The target is a carboxypeptidase-like regulatory domain-containing protein from Cystobacterineae, or possibly one domain of it.

Target sequence: MTMMMVSLPGSAWAQAALNGQVRFSDGSIAAGVTVHARVLSSSTVYRTTADAAGMYSLQFIPGTYSVGVDLALPSFTGSQTLVSSLPISTPTTLNLTAQDILLNGRVVNSSGQPVANVRLQGSMSRVNGWNYLSPLSGADGRFQVRMIPGIYSSMQLEPYNPAYLMAPLPDQTFSASLSREYVMADNNE

Starting minibinder sequence: MSAKDMTKKQKKKRRKELYKEFKPVNKKIDEQVAKMPPFSDNKLLNELFAKMKDILNQLAPLL

Every structure and every effect on binding described here is predicted by computation, not measured.

The first mutant of the binder is Arg15Gln + Pro37Val + Phe39Tyr. Arg15, in helix 1, forms a salt bridge with target Glu189. In the loop between the helices, Pro37 grazes target Trp130, and Phe39 rests against target His36 and Arg38. Predicted affinity decreases relative to the starting design. The mutant cannot be placed reliably on the target, so its contacts are unknown and no single mutation can be blamed.

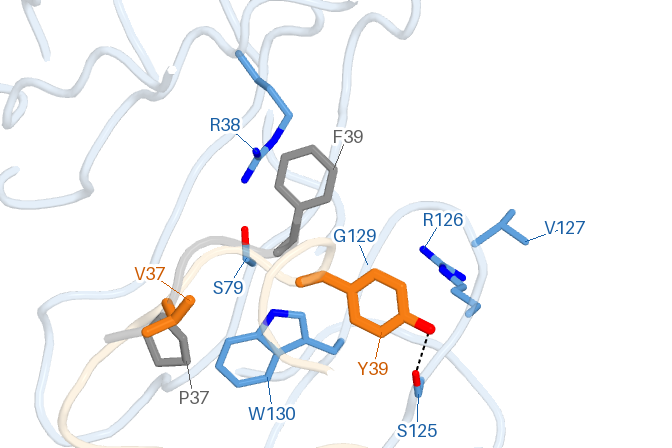
Phe39Tyr and Pro37Val near target Arg38, Ser79 and Trp130, with old side chains in gray, new ones in orange and target residues in blue. Here and below, any dashes link polar atoms that lie close in one sampled model; the description keeps to bonds found in a majority of the models.

Arg15Gln + Leu45Tyr + Lys53Gln, also made from the starting design, pairs the same change at Arg15 with two in helix 2. Leu45 has no lasting target contact, whereas Lys53 touches target Ser153, makes a backbone hydrogen bond with Ser154 and forms a salt bridge with Asp171. Predicted affinity decreases sharply, and again no dependable binding mode emerges. Removing the charges behind both salt bridges may contribute, although the tyrosine could also be responsible.

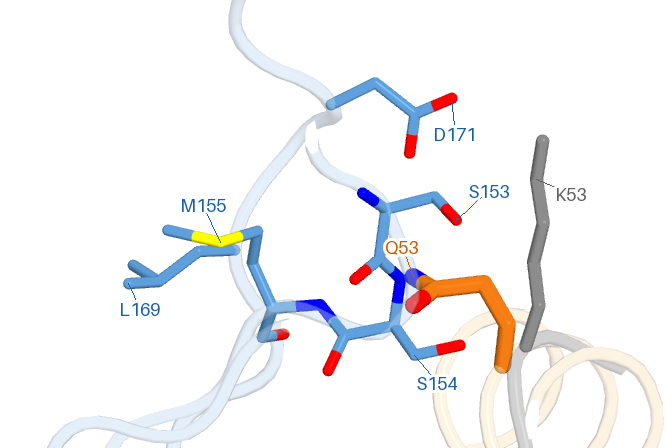
Lys53Gln beside target Ser153, Ser154 and Asp171, with the mutant laid onto the earlier design's pose.

Arg15Tyr alone replaces the partner of target Glu189 with an aromatic residue. Predicted affinity increases, and this mutant becomes the best design so far. Tyr15 lies against target Leu165 and donates a hydrogen bond to the backbone of Met166, while binder Leu59 gains contact with target Pro168. The salt bridge is therefore dispensable: a ring that covers nonpolar surface and anchors its hydroxyl appears to be worth more here.

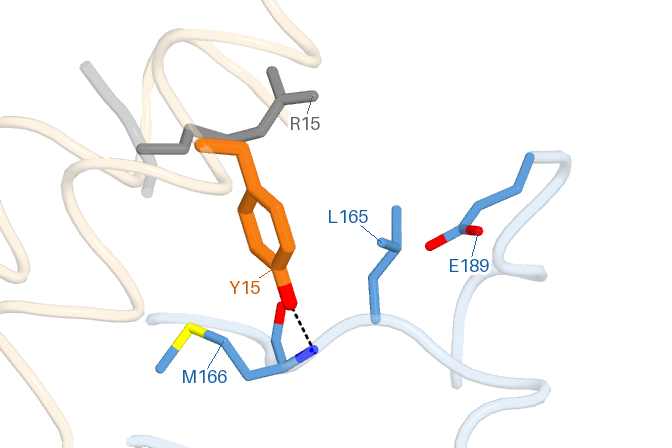
Arg15Tyr with target Leu165, Met166 and Glu189.

On this new background comes Lys12Leu + Tyr19Trp + Met36Ser. In helix 1, Lys12 brushes target Asn188 and Glu189, and Tyr19 sits against target Met166; Met36, in the loop, has no persistent contact. The result is a large decrease in predicted affinity. Leu12 settles against target Glu189, Trp19 touches target Glu158 as well as Met166, and Ser36 stays clear. Binder Phe22 loses its contact with target Glu158, perhaps displaced by the larger indole, but the three mutations cannot be separated here.

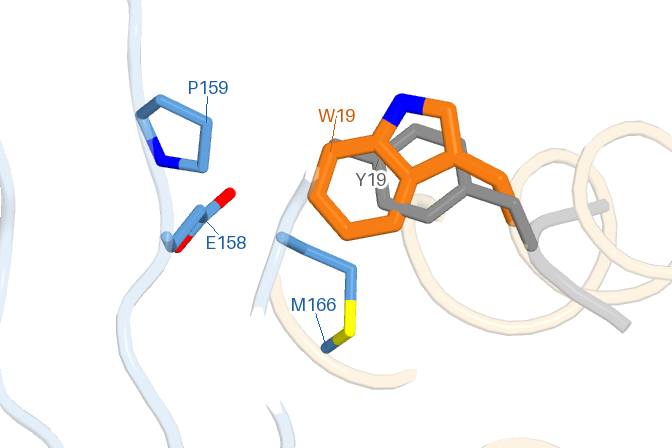
Tyr19Trp with target Glu158, Pro159 and Met166.

Leu59Tyr alters a helix 2 residue that, in the best design so far, lies across target Met166 and Pro168. Predicted affinity decreases steeply. Tyr59 touches the same target residues, but its binder neighbour Ala60 loses contact with Pro168. This nonpolar patch may be poorly suited to the added bulk or to the polar hydroxyl.

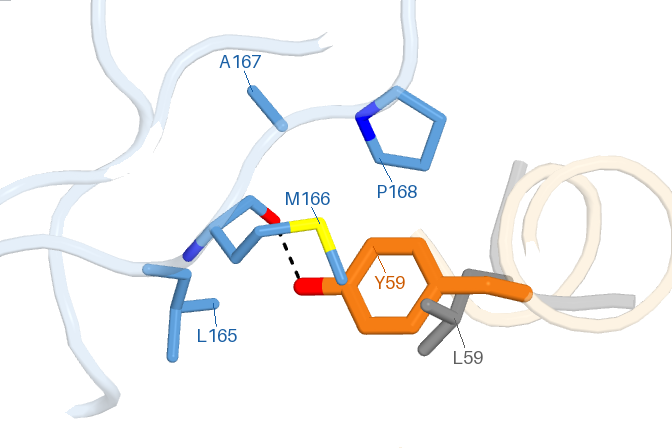
Leu59Tyr beside target Met166 and Pro168.

Ser2Pro + Lys12Leu + Tyr19Trp changes Ser2, near the N-terminus and without a steady target partner, along with Lys12 near target Glu189 and Tyr19 on target Met166. Against the best design so far, the decrease in predicted affinity is large. Pro2 remains unengaged, and Leu12 and Trp19 contact target Glu189 and Met166, respectively. Binder Lys53 regains its contacts with target Ser153 and Ser154, but Phe22 loses target Glu158 and Leu59 loses target Pro168. These losses suggest a shift in how both helices sit.

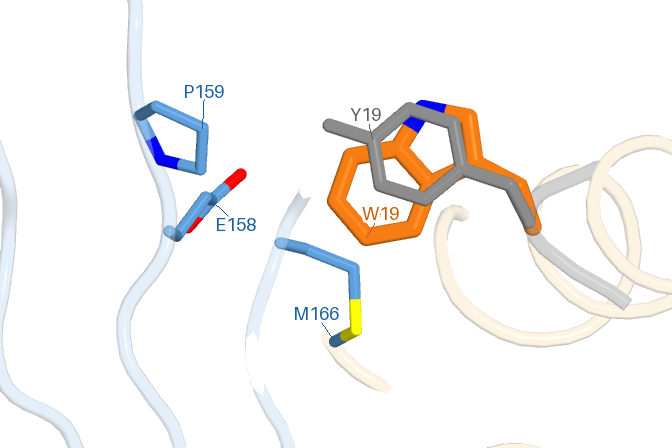
Tyr19Trp among target Glu158, Pro159 and Met166.

In Ser2Pro + Tyr19Trp + Met36Ser, the only replaced residue with a steady contact is Tyr19, against target Met166. Predicted affinity decreases, though less severely than in the other combinations containing Trp19. The tryptophan keeps the Met166 contact, and neither Pro2 nor Ser36 engages the target. The contacts offer no explanation for the decline.

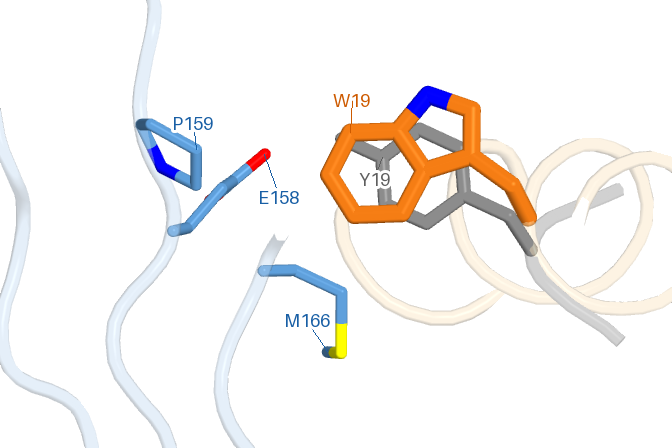
Tyr19Trp and the neighbouring target residues Glu158, Pro159 and Met166.

Tyr19Trp by itself isolates the change of ring on target Met166. Compared with the best design so far, predicted affinity decreases. Trp19 still touches Met166, while binder Leu59 loses target Pro168. Every mutant carrying this tryptophan has fared worse, which suggests that the indole fits less well than tyrosine. It does not alone account for the larger declines seen when Lys12Leu accompanies it.

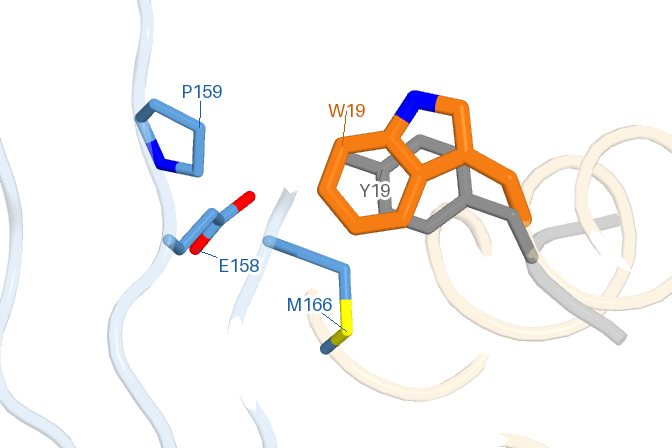
The single mutation Tyr19Trp with target Glu158, Pro159 and Met166.

Lys12Leu + Met36Ser + Lys43Pro replaces Lys12, which skims target Asn188 and Glu189, and two residues without stable contacts: Met36 in the loop and Lys43 at the start of helix 2. Predicted affinity increases greatly, and all three mutations join Tyr15 in the best design so far. Leu12 rests against target Glu189, Ser36 lightly touches target Trp130, and Pro43 makes no steady contact.

The notable gains lie in and beside the binder's loop. Val33 now contacts target Trp130, Pro37 makes a backbone hydrogen bond with that residue, and Pro38 meets target Thr77. Proline suits the first turn of a helix and may help hold the preceding loop in a favorable shape. Lys43Pro is not tested alone, however, so the credit belongs to the combination.

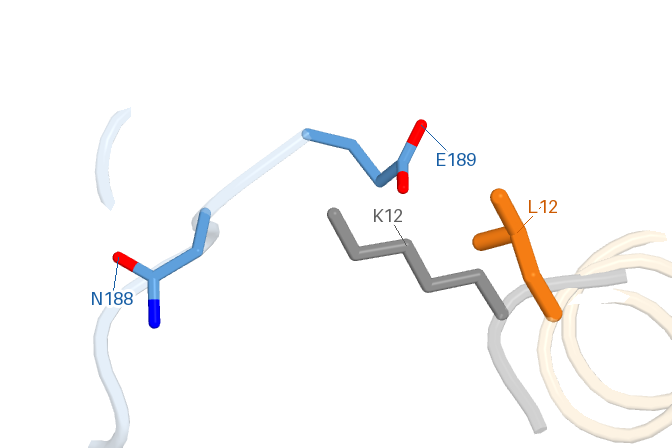
Lys12Leu with target Asn188 and Glu189.

Pro38His + Asn42Asp + Leu59Tyr is built on that design. Pro38 nestles among target Asp70, Thr77, Gly78, Ser79 and Trp130, and shares a backbone-to-backbone hydrogen bond with Trp130. Asn42, also in the loop, grazes Trp130, and Leu59 covers target Met166 and Pro168. A large decrease in predicted affinity follows.

His38 turns to target Arg47 and Asp70, hydrogen bonding with both; Asp42 has no steady contact; and Tyr59 keeps the leucine's partners. Binder Pro37 loses its bond to target Trp130, and Phe39 loses target His36 and its bond to Arg38. The loop appears to be unseated, although Leu59Tyr was already costly alone and may share the blame.

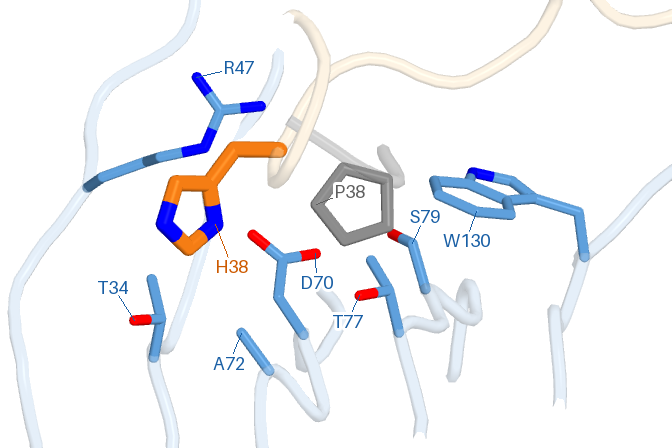
Pro38His with target Arg47, Asp70, Thr77, Ser79 and Trp130.

Val33Phe + Ser36Asp + Phe39Asp also concerns the loop and its approach. Val33, late in helix 1, touches target Thr77, Trp130 and Tyr132, and Ser36 brushes Trp130. Phe39 lies against target His36, Val45, Arg47 and Asp70, with a backbone hydrogen bond to Arg38. Predicted affinity decreases markedly from the best design so far.

Phe33 retains Trp130 and Tyr132 but not Thr77, and neither aspartate holds a contact, despite the target arginines nearby. Binder Asp30 gains a hydrogen bond to target Gln121, while Pro37 loses its bond to target Trp130 and Pro38 leaves target Gly78 and Ser79. Loss of the ring at position 39 is a plausible cause, though not isolated here.

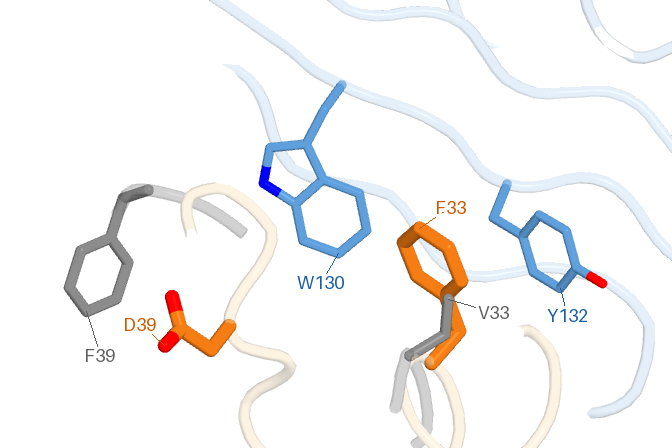
Phe39Asp and Val33Phe with target Trp130 and Tyr132, the old binder laid onto the new pose.

Phe39Ile exchanges the ring lying on target His36, Val45, Arg47 and Asp70 for a branched aliphatic side chain. This one change brings a steep decrease in predicted affinity. Ile39 makes only glancing contact with target Arg38, Arg47 and Trp130. Binder Val33 also loses Trp130, and the backbone hydrogen bonds from Pro37 and Pro38 to it disappear. Hydrophobicity alone seems insufficient; the flat, longer phenylalanine probably anchors the whole loop.

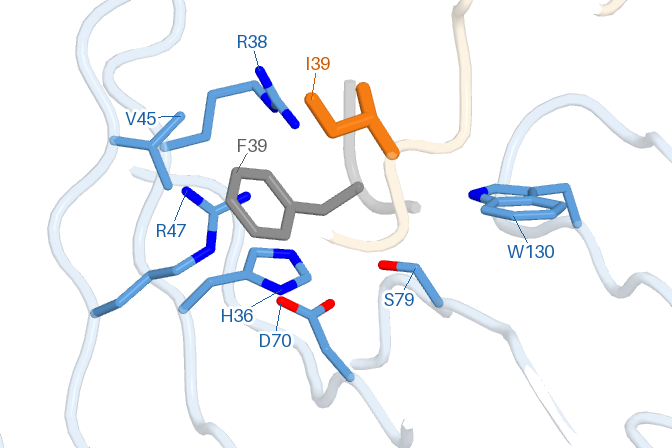
Phe39Ile with target His36, Arg38, Val45, Arg47, Asp70 and Trp130.

Ile29Tyr enlarges a helix 1 residue that leans on target Tyr132. Predicted affinity decreases strongly, and the mutant has no trustworthy placement on the target. With no contacts to inspect, one can only infer that the space beside Tyr132 is too tight for a long ring with a polar tip.

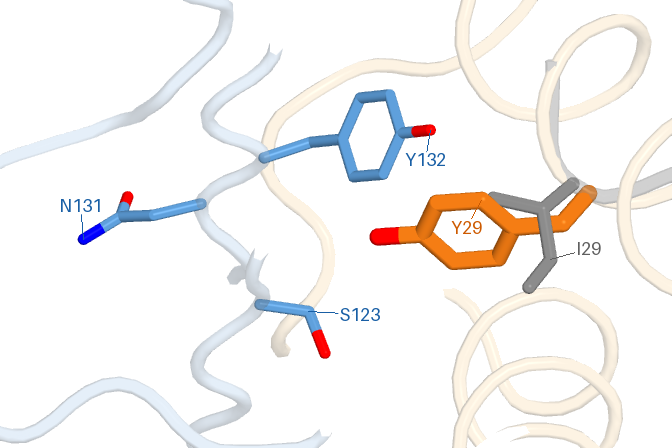
Ile29Tyr near target Ser123, Asn131 and Tyr132, with the mutant laid onto the earlier design's pose.

Pro38Ala removes the ring seated among target Asp70, Thr77, Gly78, Ser79 and Trp130. Relative to the best design so far, predicted affinity decreases by a wide margin. Ala38 touches only Trp130 and lacks the backbone hydrogen bond to it. Binder Val33 loses Trp130 too, and Phe39 loses target His36 and its bond to Arg38. Since histidine here accompanies similar losses at Phe39, proline likely both fills its site and fixes the backbone so that its neighbours can engage.

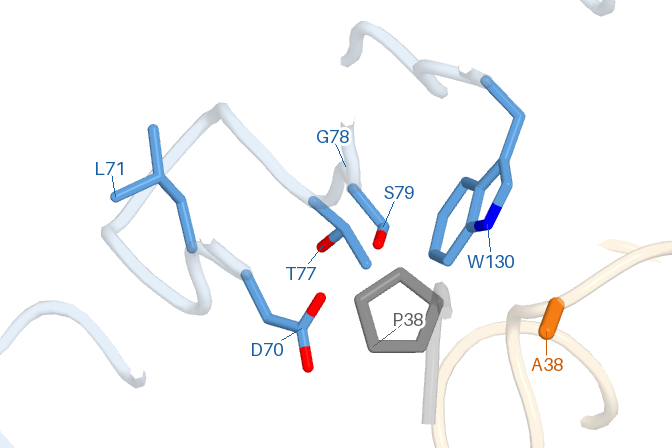
Pro38Ala with target Asp70, Thr77, Gly78, Ser79 and Trp130.

Leu59Phe returns to the leucine on target Met166 and Pro168. Predicted affinity is essentially unchanged, and the best design so far keeps Leu59. Phe59 holds both contacts, while binder Phe22 loses Met166 and Ala60 loses Pro168. That Ala60 contact is also lost with tyrosine, so it hardly explains the tyrosine's cost. The hydroxyl is the likelier cause, although the two single mutations are made on different backgrounds.

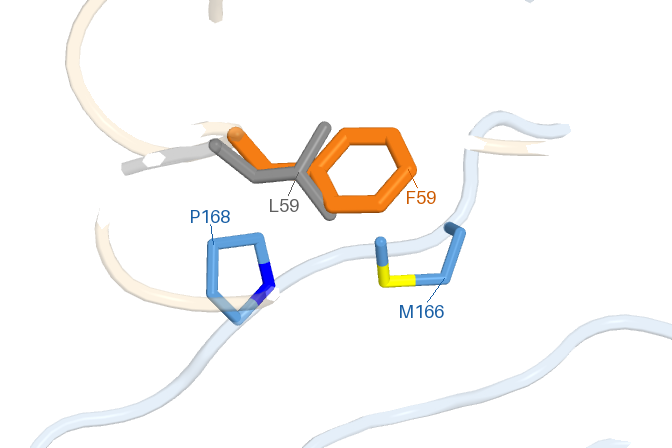
Leu59Phe with target Met166 and Pro168.

Ser40Met + Phe49Thr + Leu59Glu spans the loop and helix 2. Ser40 lightly touches target Arg38, Asn128, Gly129 and Trp130. Phe49 rests on target Ser123 and Tyr132 and makes a backbone hydrogen bond with Ser154, while Leu59 lies on target Met166 and Pro168. Predicted affinity decreases sharply, and no reliable complex is obtained. Removing a large ring and placing a charge on a nonpolar patch could each be harmful, but their effects cannot be separated from each other or from Ser40Met.

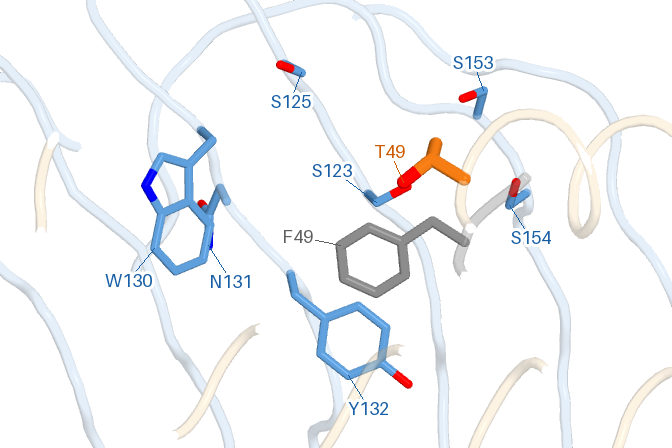
Phe49Thr with target Ser123, Trp130, Tyr132 and Ser154.

The best design overall carries Lys12Leu + Arg15Tyr + Met36Ser + Lys43Pro. Its predicted affinity is far higher than that of the starting design, and its interface is modelled with confidence.

Final sequence: MSAKDMTKKQKLKRYKELYKEFKPVNKKIDEQVAKSPPFSDNPLLNELFAKMKDILNQLAPLL

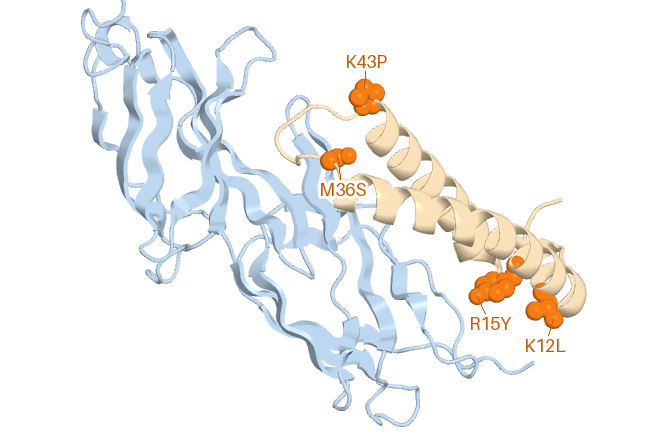
The whole final complex, with the target in pale blue, the binder in pale orange and the side chains that differ from the start as orange spheres.

Against this target, the predictions favor a binder whose loop is seated closely against target Trp130. Binder Pro37 and Pro38 hydrogen bond to it through the backbone, the Pro38 ring fits beside target Thr77 to Ser79, and Phe39 supplies an aromatic face to target His36, Val45 and Arg47. Leu12, Ser36 and Pro43 are favored as a set.

On helix 1, the predictions favor compact nonpolar Ile29 beside target Tyr132, tyrosine at position 19 on target Met166, and tyrosine at position 15, where it covers target Leu165 and bonds to the Met166 backbone. On helix 2, position 59 suits a nonpolar residue, leucine or phenylalanine, over target Met166 and Pro168. Binder Phe22, Asn26, Asp30, Val33, Phe49, Lys53 and Leu56 also carry the modelled interface, although none is varied alone.

The changes to avoid, by these predictions, are shrinking Pro38, giving up the ring at position 39, and introducing tryptophan at position 19 or tyrosine at position 29 or 59. Close fit and a well-held loop appear to matter more than side-chain size or the starting salt bridge to target Glu189.